# A minibinder against a DUF4259 domain-containing protein from Myxococcota

## Sequences and site

Target: MRAVSVRSSERGDLRVWGTGSFENEAAMRWVEHLEDAPDLEWVVSSLDEVLELDEAGDAPDSRSASRAIAAAETVAALASEPASSLPEEVRQWCFDNPGAELDEITPRALQALGVVLGESALREIYEEAGDLDGWEAEVEGLRDRLRG

Starting binder: DDDDEVLDKLIEMYREVKKEMEELEKAKDPEEKEKASEKLVESMEELRRFIEENGDDPDRIIRFLVRQVLWLFEAAYELLRELEREEEEEEEE

Predicted complex (target, then binder):
């Protein structure tokens, strides 16, 4: 693997174009990785990434927060509560990989979203953009779908 | 690089369409609704033309965003259809 450390889009601020779970660069990259995932590990590890940062006393960075939200959307879709705007790639993946462990994973998704809402670099991005209320409403709507 | 410029412009135009949709939803009287709908249509046409000129870029994020634009347009058309129904009901008075 060649070390590539100079591209500004990989090291700069996260590009966002809306308050939706998939309206940002990190979520798109997450979906690309999901397409090749053979099981739930990519979804679970994205949730755990945020939970581990919280346990360490660190606020999640915007990319980790965005990945956790995308993973939580995927959990909701596996539980038959997909967002209307869910990318087709995620819909297809969920169809091909029906979840068997939702009882264990769903509480972790809810917990990860709580961390992201509380203090994260992603929250700061939406606050600076004047979109905080809309973004919070969308993430809370996702949490509601996860609660059933 | 050139892909970053295309992506930044797509994001800008995507945001503009969303802004015009919000303005249409907030519009209270028929004149405000008509002006907001005209701006929304203009923004959608500008974005459509930009995609026609730039949207077959091989960059994966650009292609993904172009698909999101298609869904955004579907939502915008539904909003415009609701406006047309509201205008027909008001004319029956």

The target sequence may represent a single domain of the protein. Its binding site combines loop residues (Arg15 to Gly18, Phe22, Glu23, Ser84 and Ser85) with helical ones (Glu25, Met28, Arg29, Val31, Glu32, Glu35, Asp36, Glu88 and Glu89). The surface is rich in acidic groups, interspersed with arginines and with nonpolar side chains such as Trp17 and Met28. The 93-residue binder meets it mainly through helices 1 and 3.

All structures and binding effects described here are computed predictions, not measurements. Each step tests a mutation in the binder against the baseline, the best design up to that point.

## Charged contacts around the site

Step 1 is Arg15Met, in helix 1. The binder's Arg15 lies against target Trp17 and hydrogen-bonds to the backbone of target Val16. The mutant ranks about level with the baseline and is set aside. Methionine gives up the hydrogen bond but still rests on Trp17, which suggests that a long side chain covering the ring is sufficient here.

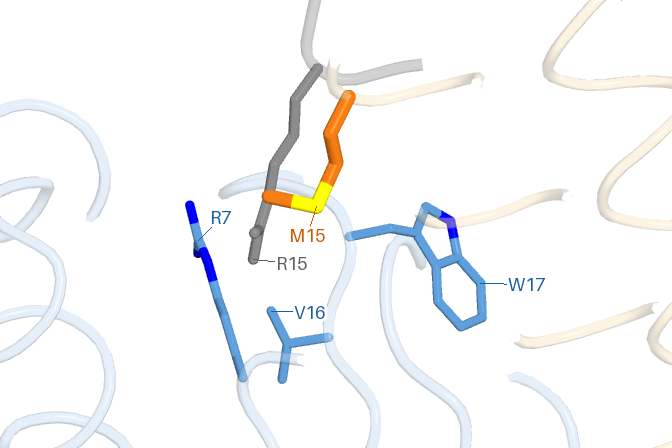
Arg15Met beside target Arg7, Val16 and Trp17, with the old side chain in gray, the new one in orange and target residues in blue. Each close-up shows one of several predicted models, with close polar atoms joined by dashes; the text counts only contacts that most of the models share.

Step 2, Arg60Gln, removes the charge from a helix 3 residue that leans on target Glu32. The modelled interaction is essentially unchanged, so arginine stays. Glutamine preserves the contact with Glu32 and forms a hydrogen bond to target Glu35. A neutral hydrogen-bond donor apparently suits this acidic patch about as well as a positive one.

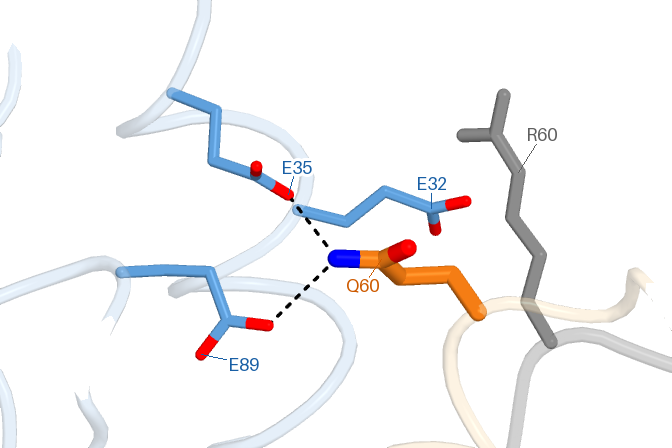
Arg60Gln with target Glu32, Glu35 and Glu89.

In the loop preceding helix 1, binder Asp4 forms a salt bridge with target Arg15. Step 3 reverses its charge with Asp4Lys. This design is predicted to bind more weakly and is dropped. The lysine makes no lasting contact with the target, and placing a positive group near the target's arginine is probably unfavorable.

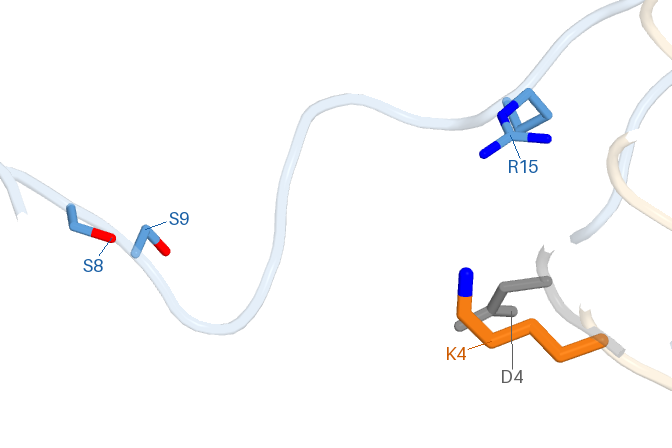
Asp4Lys near target Ser8, Ser9 and Arg15.

Step 4 introduces Lys18Val in helix 1, where the lysine pairs with target Glu23. The variant ranks lower, and Lys18 is retained. Valine is short and uncharged and has no persistent partner on the target, so the lost salt bridge is the likely cost.

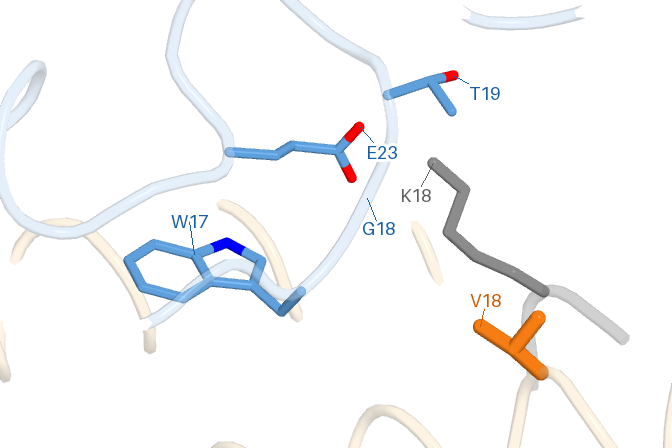
Lys18Val with target Trp17, Gly18, Thr19 and Glu23.

## Packing around target Arg15, Trp17 and Met28

Step 5, Leu7Ala, shortens a helix 1 side chain that rests against target Arg15. Predicted binding stays about the same, as does the baseline. Alanine only grazes the arginine. Elsewhere, binder Phe64 and Gln68 gain contact with target Trp17, while binder Ile61 loses contact with target Arg29. Either the leucine contributes little or these adjustments offset its removal.

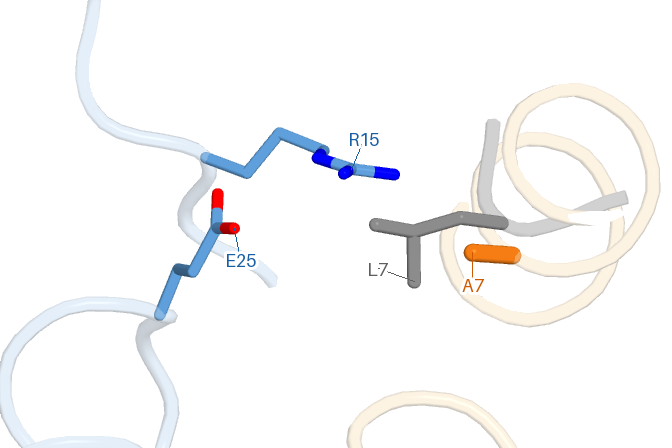
Leu7Ala with target Arg15 and Glu25.

Binder Phe64, in helix 3, sits against target Met28 and Pro87, and step 6 replaces it through Phe64Leu. The modelled interaction gets stronger, and the mutant becomes the baseline. Leucine keeps the contact with Met28 and exchanges Pro87 for target Val31 and Glu89. Binder Arg67, already salt-bridged to Glu89, now lies against it as well. A smaller, branched side chain may fit beside Met28 and Val31 better than a flat ring, allowing its neighbor to settle closer.

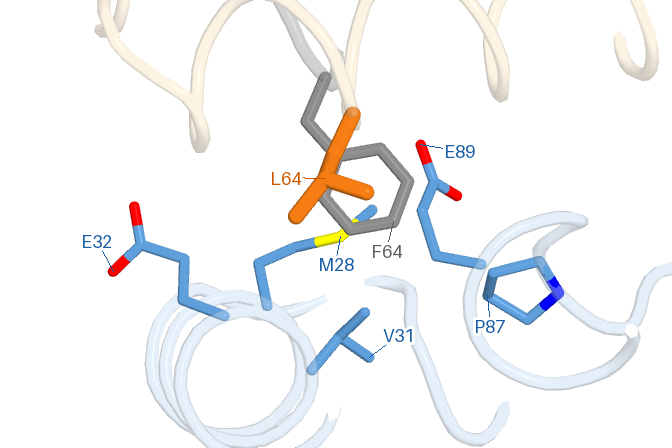
Phe64Leu among target Met28, Val31, Glu32, Pro87 and Glu89.

Step 7 tests Ile11Phe at a helix 1 position that touches both Arg15 and Trp17 of the target. The result is expected to be a much weaker binder and is discarded. Phenylalanine touches the same residues, but binder Leu7 no longer reaches target Arg15. That loss hardly explains so large an effect, given that Leu7Ala is tolerated. The ring may simply be too bulky for the space that isoleucine fills.

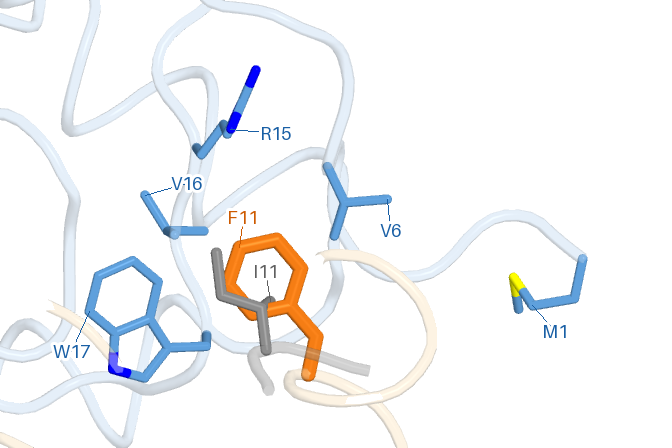
Ile11Phe with target Arg15, Val16 and Trp17, along with Met1 and Val6.

Step 8 is Tyr14Met, one turn further along helix 1. The tyrosine lies against target Trp17 and Glu23 and hydrogen-bonds to the latter. The mutant ranks below the baseline, so tyrosine is kept. Methionine holds on to Trp17 but loses Glu23 entirely, and new contacts from binder Leu64 to target Glu32 and from binder Gln68 to Trp17 do not make up the difference. Tyrosine probably suits the position because it offers both a ring for the tryptophan and a hydroxyl for the carboxylate.

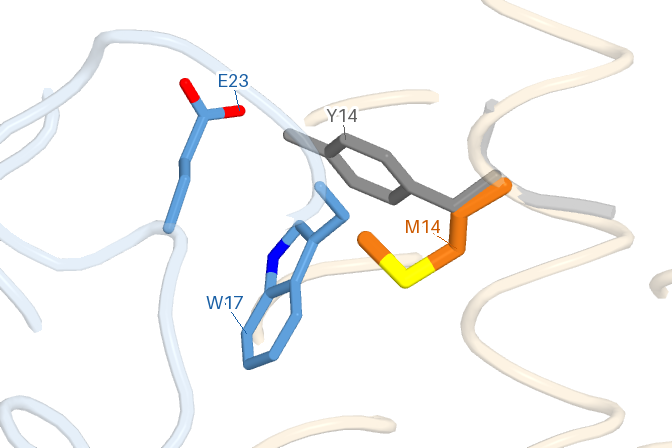
Tyr14Met with target Trp17 and Glu23.

In helix 3, binder Gln68 hydrogen-bonds to target Trp17 and to the backbone of Phe22 while touching Met28. Step 9 makes the mutation Gln68Met. The modelled interaction gets far weaker, and the mutation is not carried forward. Methionine fits against target Trp17, Phe22, Glu23 and Met28, but the hydrogen bonds are gone, and binder Leu64 loses contact with target Val31. The likely reason is that the target's polar groups are now covered by a side chain that cannot satisfy them, a cost that broader packing does not repay.

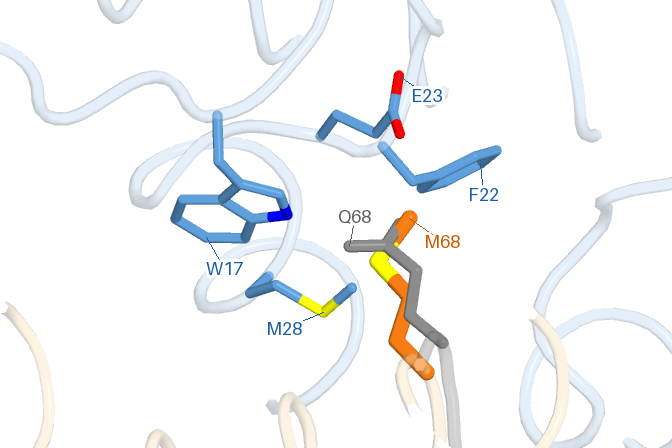
Gln68Met with target Trp17, Phe22, Glu23 and Met28.

## The N-terminal segment, the outer surface and the start of helix 3

Step 10 returns to binder Asp4, the salt-bridge partner of target Arg15, with Asp4Asn. This design is predicted to bind more tightly and takes over as the baseline, with Leu64 still in place. Asparagine makes only marginal contact with the arginine, so its contacts do not explain the gain. One possibility is that removing a charge from the very acidic N-terminus eases repulsion from an acidic target. The result also suggests that Asp4Lys suffers from something specific to lysine, such as its positive charge, since the salt bridge itself is dispensable.

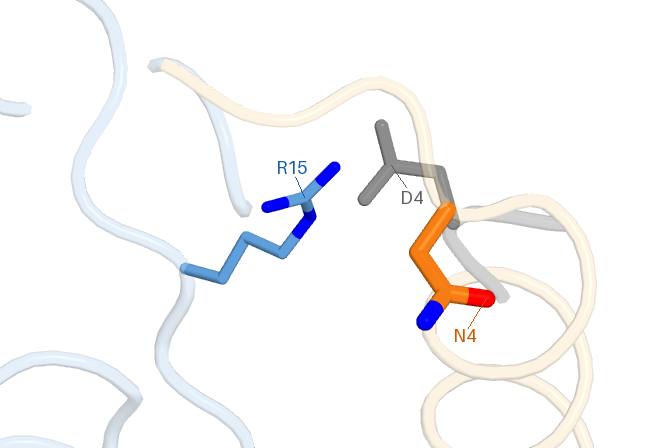
Asp4Asn beside target Arg15.

Step 11, Glu25Arg, reverses the charge of the binder's own Glu25, a helix 1 residue with no sustained target contact. The ranking scarcely moves, and the baseline stands. Arginine finds no partner either, as expected for a position away from the interface.

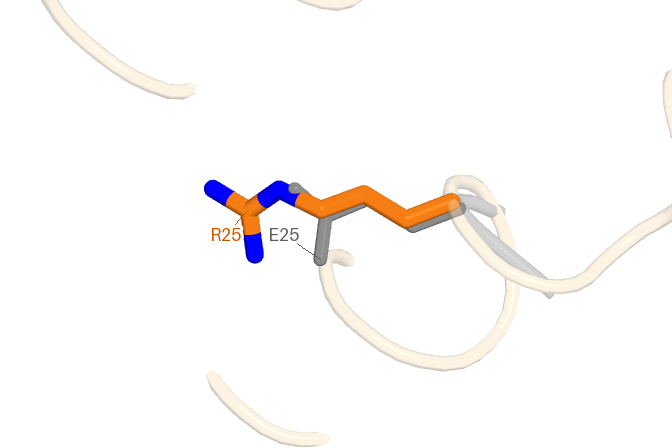
Glu25Arg in the binder, with no target residue close enough to be drawn.

In the current baseline, binder Arg60 rests on target Glu32 and forms salt bridges with Glu35 and Asp36. Step 12 tests Arg60Glu. The variant is expected to be a weaker binder and is rejected. The binder shifts on the target, and Glu60 pairs with target Arg29, which loses its salt bridge to binder Asp59. Binder Arg63 pairs with target Glu32, and binder Lys18 and Ile61 pick up packing against target Glu23 and Arg15, respectively. Meanwhile, binder Ile11 parts from target Arg15, and binder Arg15 from target Trp17. Because neutral glutamine is tolerated at position 60, repulsion from the acidic patch is a likelier cause than the loss of positive charge alone.

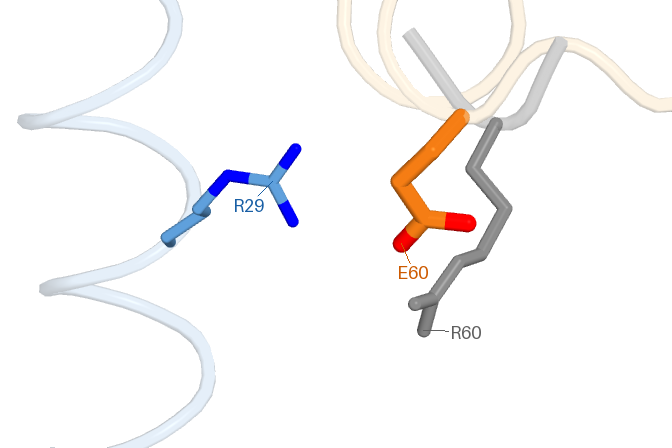
Arg60Glu with target Arg29, the old binder laid onto the new pose.

Step 13 is Glu46Ala, in helix 2, where the glutamate has no regular contact with the target. The modelled interaction gets neither stronger nor weaker to any clear degree, and the mutation is left out. Alanine is equally uninvolved, so removing an acidic group seems to bring no automatic benefit.

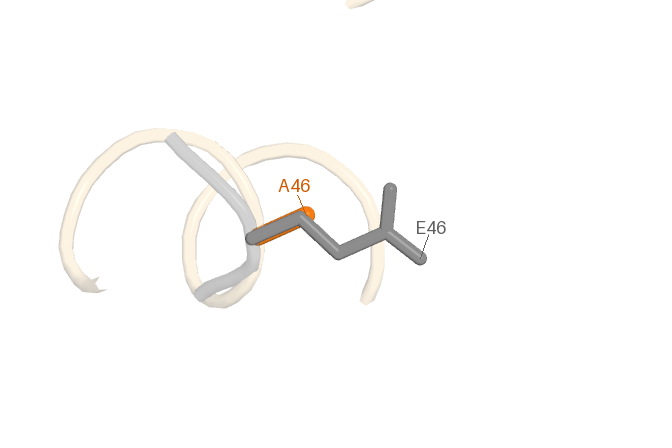
Glu46Ala in the binder, with no target residue near enough to appear.

Step 14, Ile61Glu, alters a helix 3 residue that lies against target Glu25, Met28 and Arg29 and whose backbone hydrogen-bonds to target Glu32. The design ranks far lower, so isoleucine remains. In a shifted pose, Glu61 contacts and salt-bridges target Arg29, but it sits near the like-charged target Glu25 and no longer touches Met28. Binder Asp59 moves away from target Arg29 and Glu32, and binder Leu64 loses target Glu89. A new salt bridge apparently cannot compensate for lost hydrophobic packing and a carboxylate placed beside another.

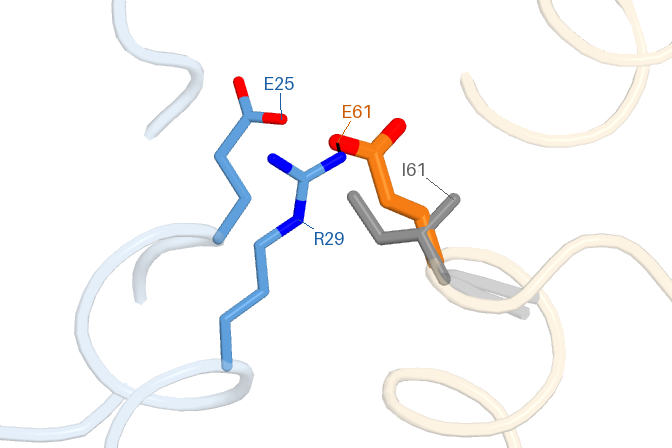
Ile61Glu with target Glu25 and Arg29, the old binder laid onto the new pose.

Step 15 applies Leu7Met to the helix 1 leucine that touches target Arg15. The mutant is predicted to bind about as tightly as the baseline and is not adopted. Methionine extends to target Trp17 and Glu25 as well as Arg15. Hydrogen bonds appear from binder Asn4 to target Arg15 and from binder Arg60 to the backbone of target Glu32. However, binder Asp59 loses its salt bridge to target Arg29, and binder Ile61 its contact with target Glu25. Together with Leu7Ala, this suggests that position 7 is fairly indifferent to side-chain size.

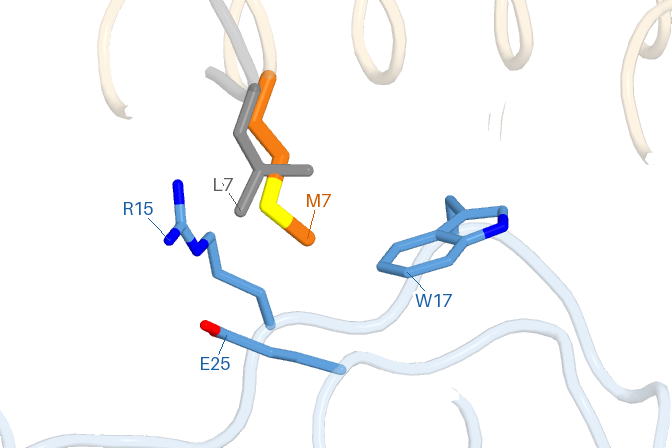
Leu7Met with target Arg15, Trp17 and Glu25.

## The resulting complex

The best design is Asp4Asn/Phe64Leu. It ranks far higher than the starting binder, and its interface is predicted with confidence.

Final binder: DDDNEVLDKLIEMYREVKKEMEELEKAKDPEEKEKASEKLVESMEELRRFIEENGDDPDRIIRLLVRQVLWLFEAAYELLRELEREEEEEEEE

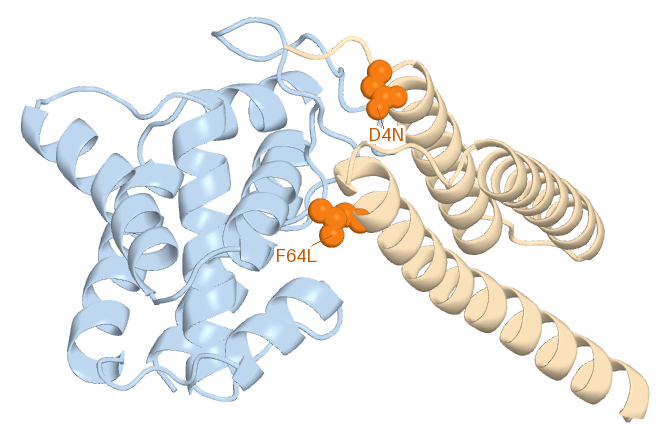
The whole final complex, with the target in pale blue, the binder in pale orange and the side chains that differ from the start as orange spheres.

## What the target wants from a binder

The predictions favor a closely fitted interface around target Trp17 and Met28. It is carried by compact aliphatic side chains at binder positions 11, 61 and 64 (isoleucine, isoleucine and leucine) and by Gln68, whose amide bonds to target Trp17 and the Phe22 backbone. Target Glu23 is best served by the hydroxyl of binder Tyr14 and the positive charge of binder Lys18. The model also shows binder Asp2 and Asp8 pairing with target Arg15, Arg67 with target Glu89, Leu65 against target Trp17, and Trp71 against target Ser84 and Ser85, although no step tests these residues.

At the edges, the predictions favor neutral asparagine at binder position 4 and accept arginine or glutamine at 60. Positions 7 and 15 tolerate the nonpolar replacements tried, and the mutations at 25 and 46 make little difference. They disfavor phenylalanine at 11 or 64, lysine at 4, glutamate at 60 or 61, and nonpolar replacements that remove the polar contacts at 14, 18 or 68. On this target, matching shape and polarity appears to matter more than adding contacts.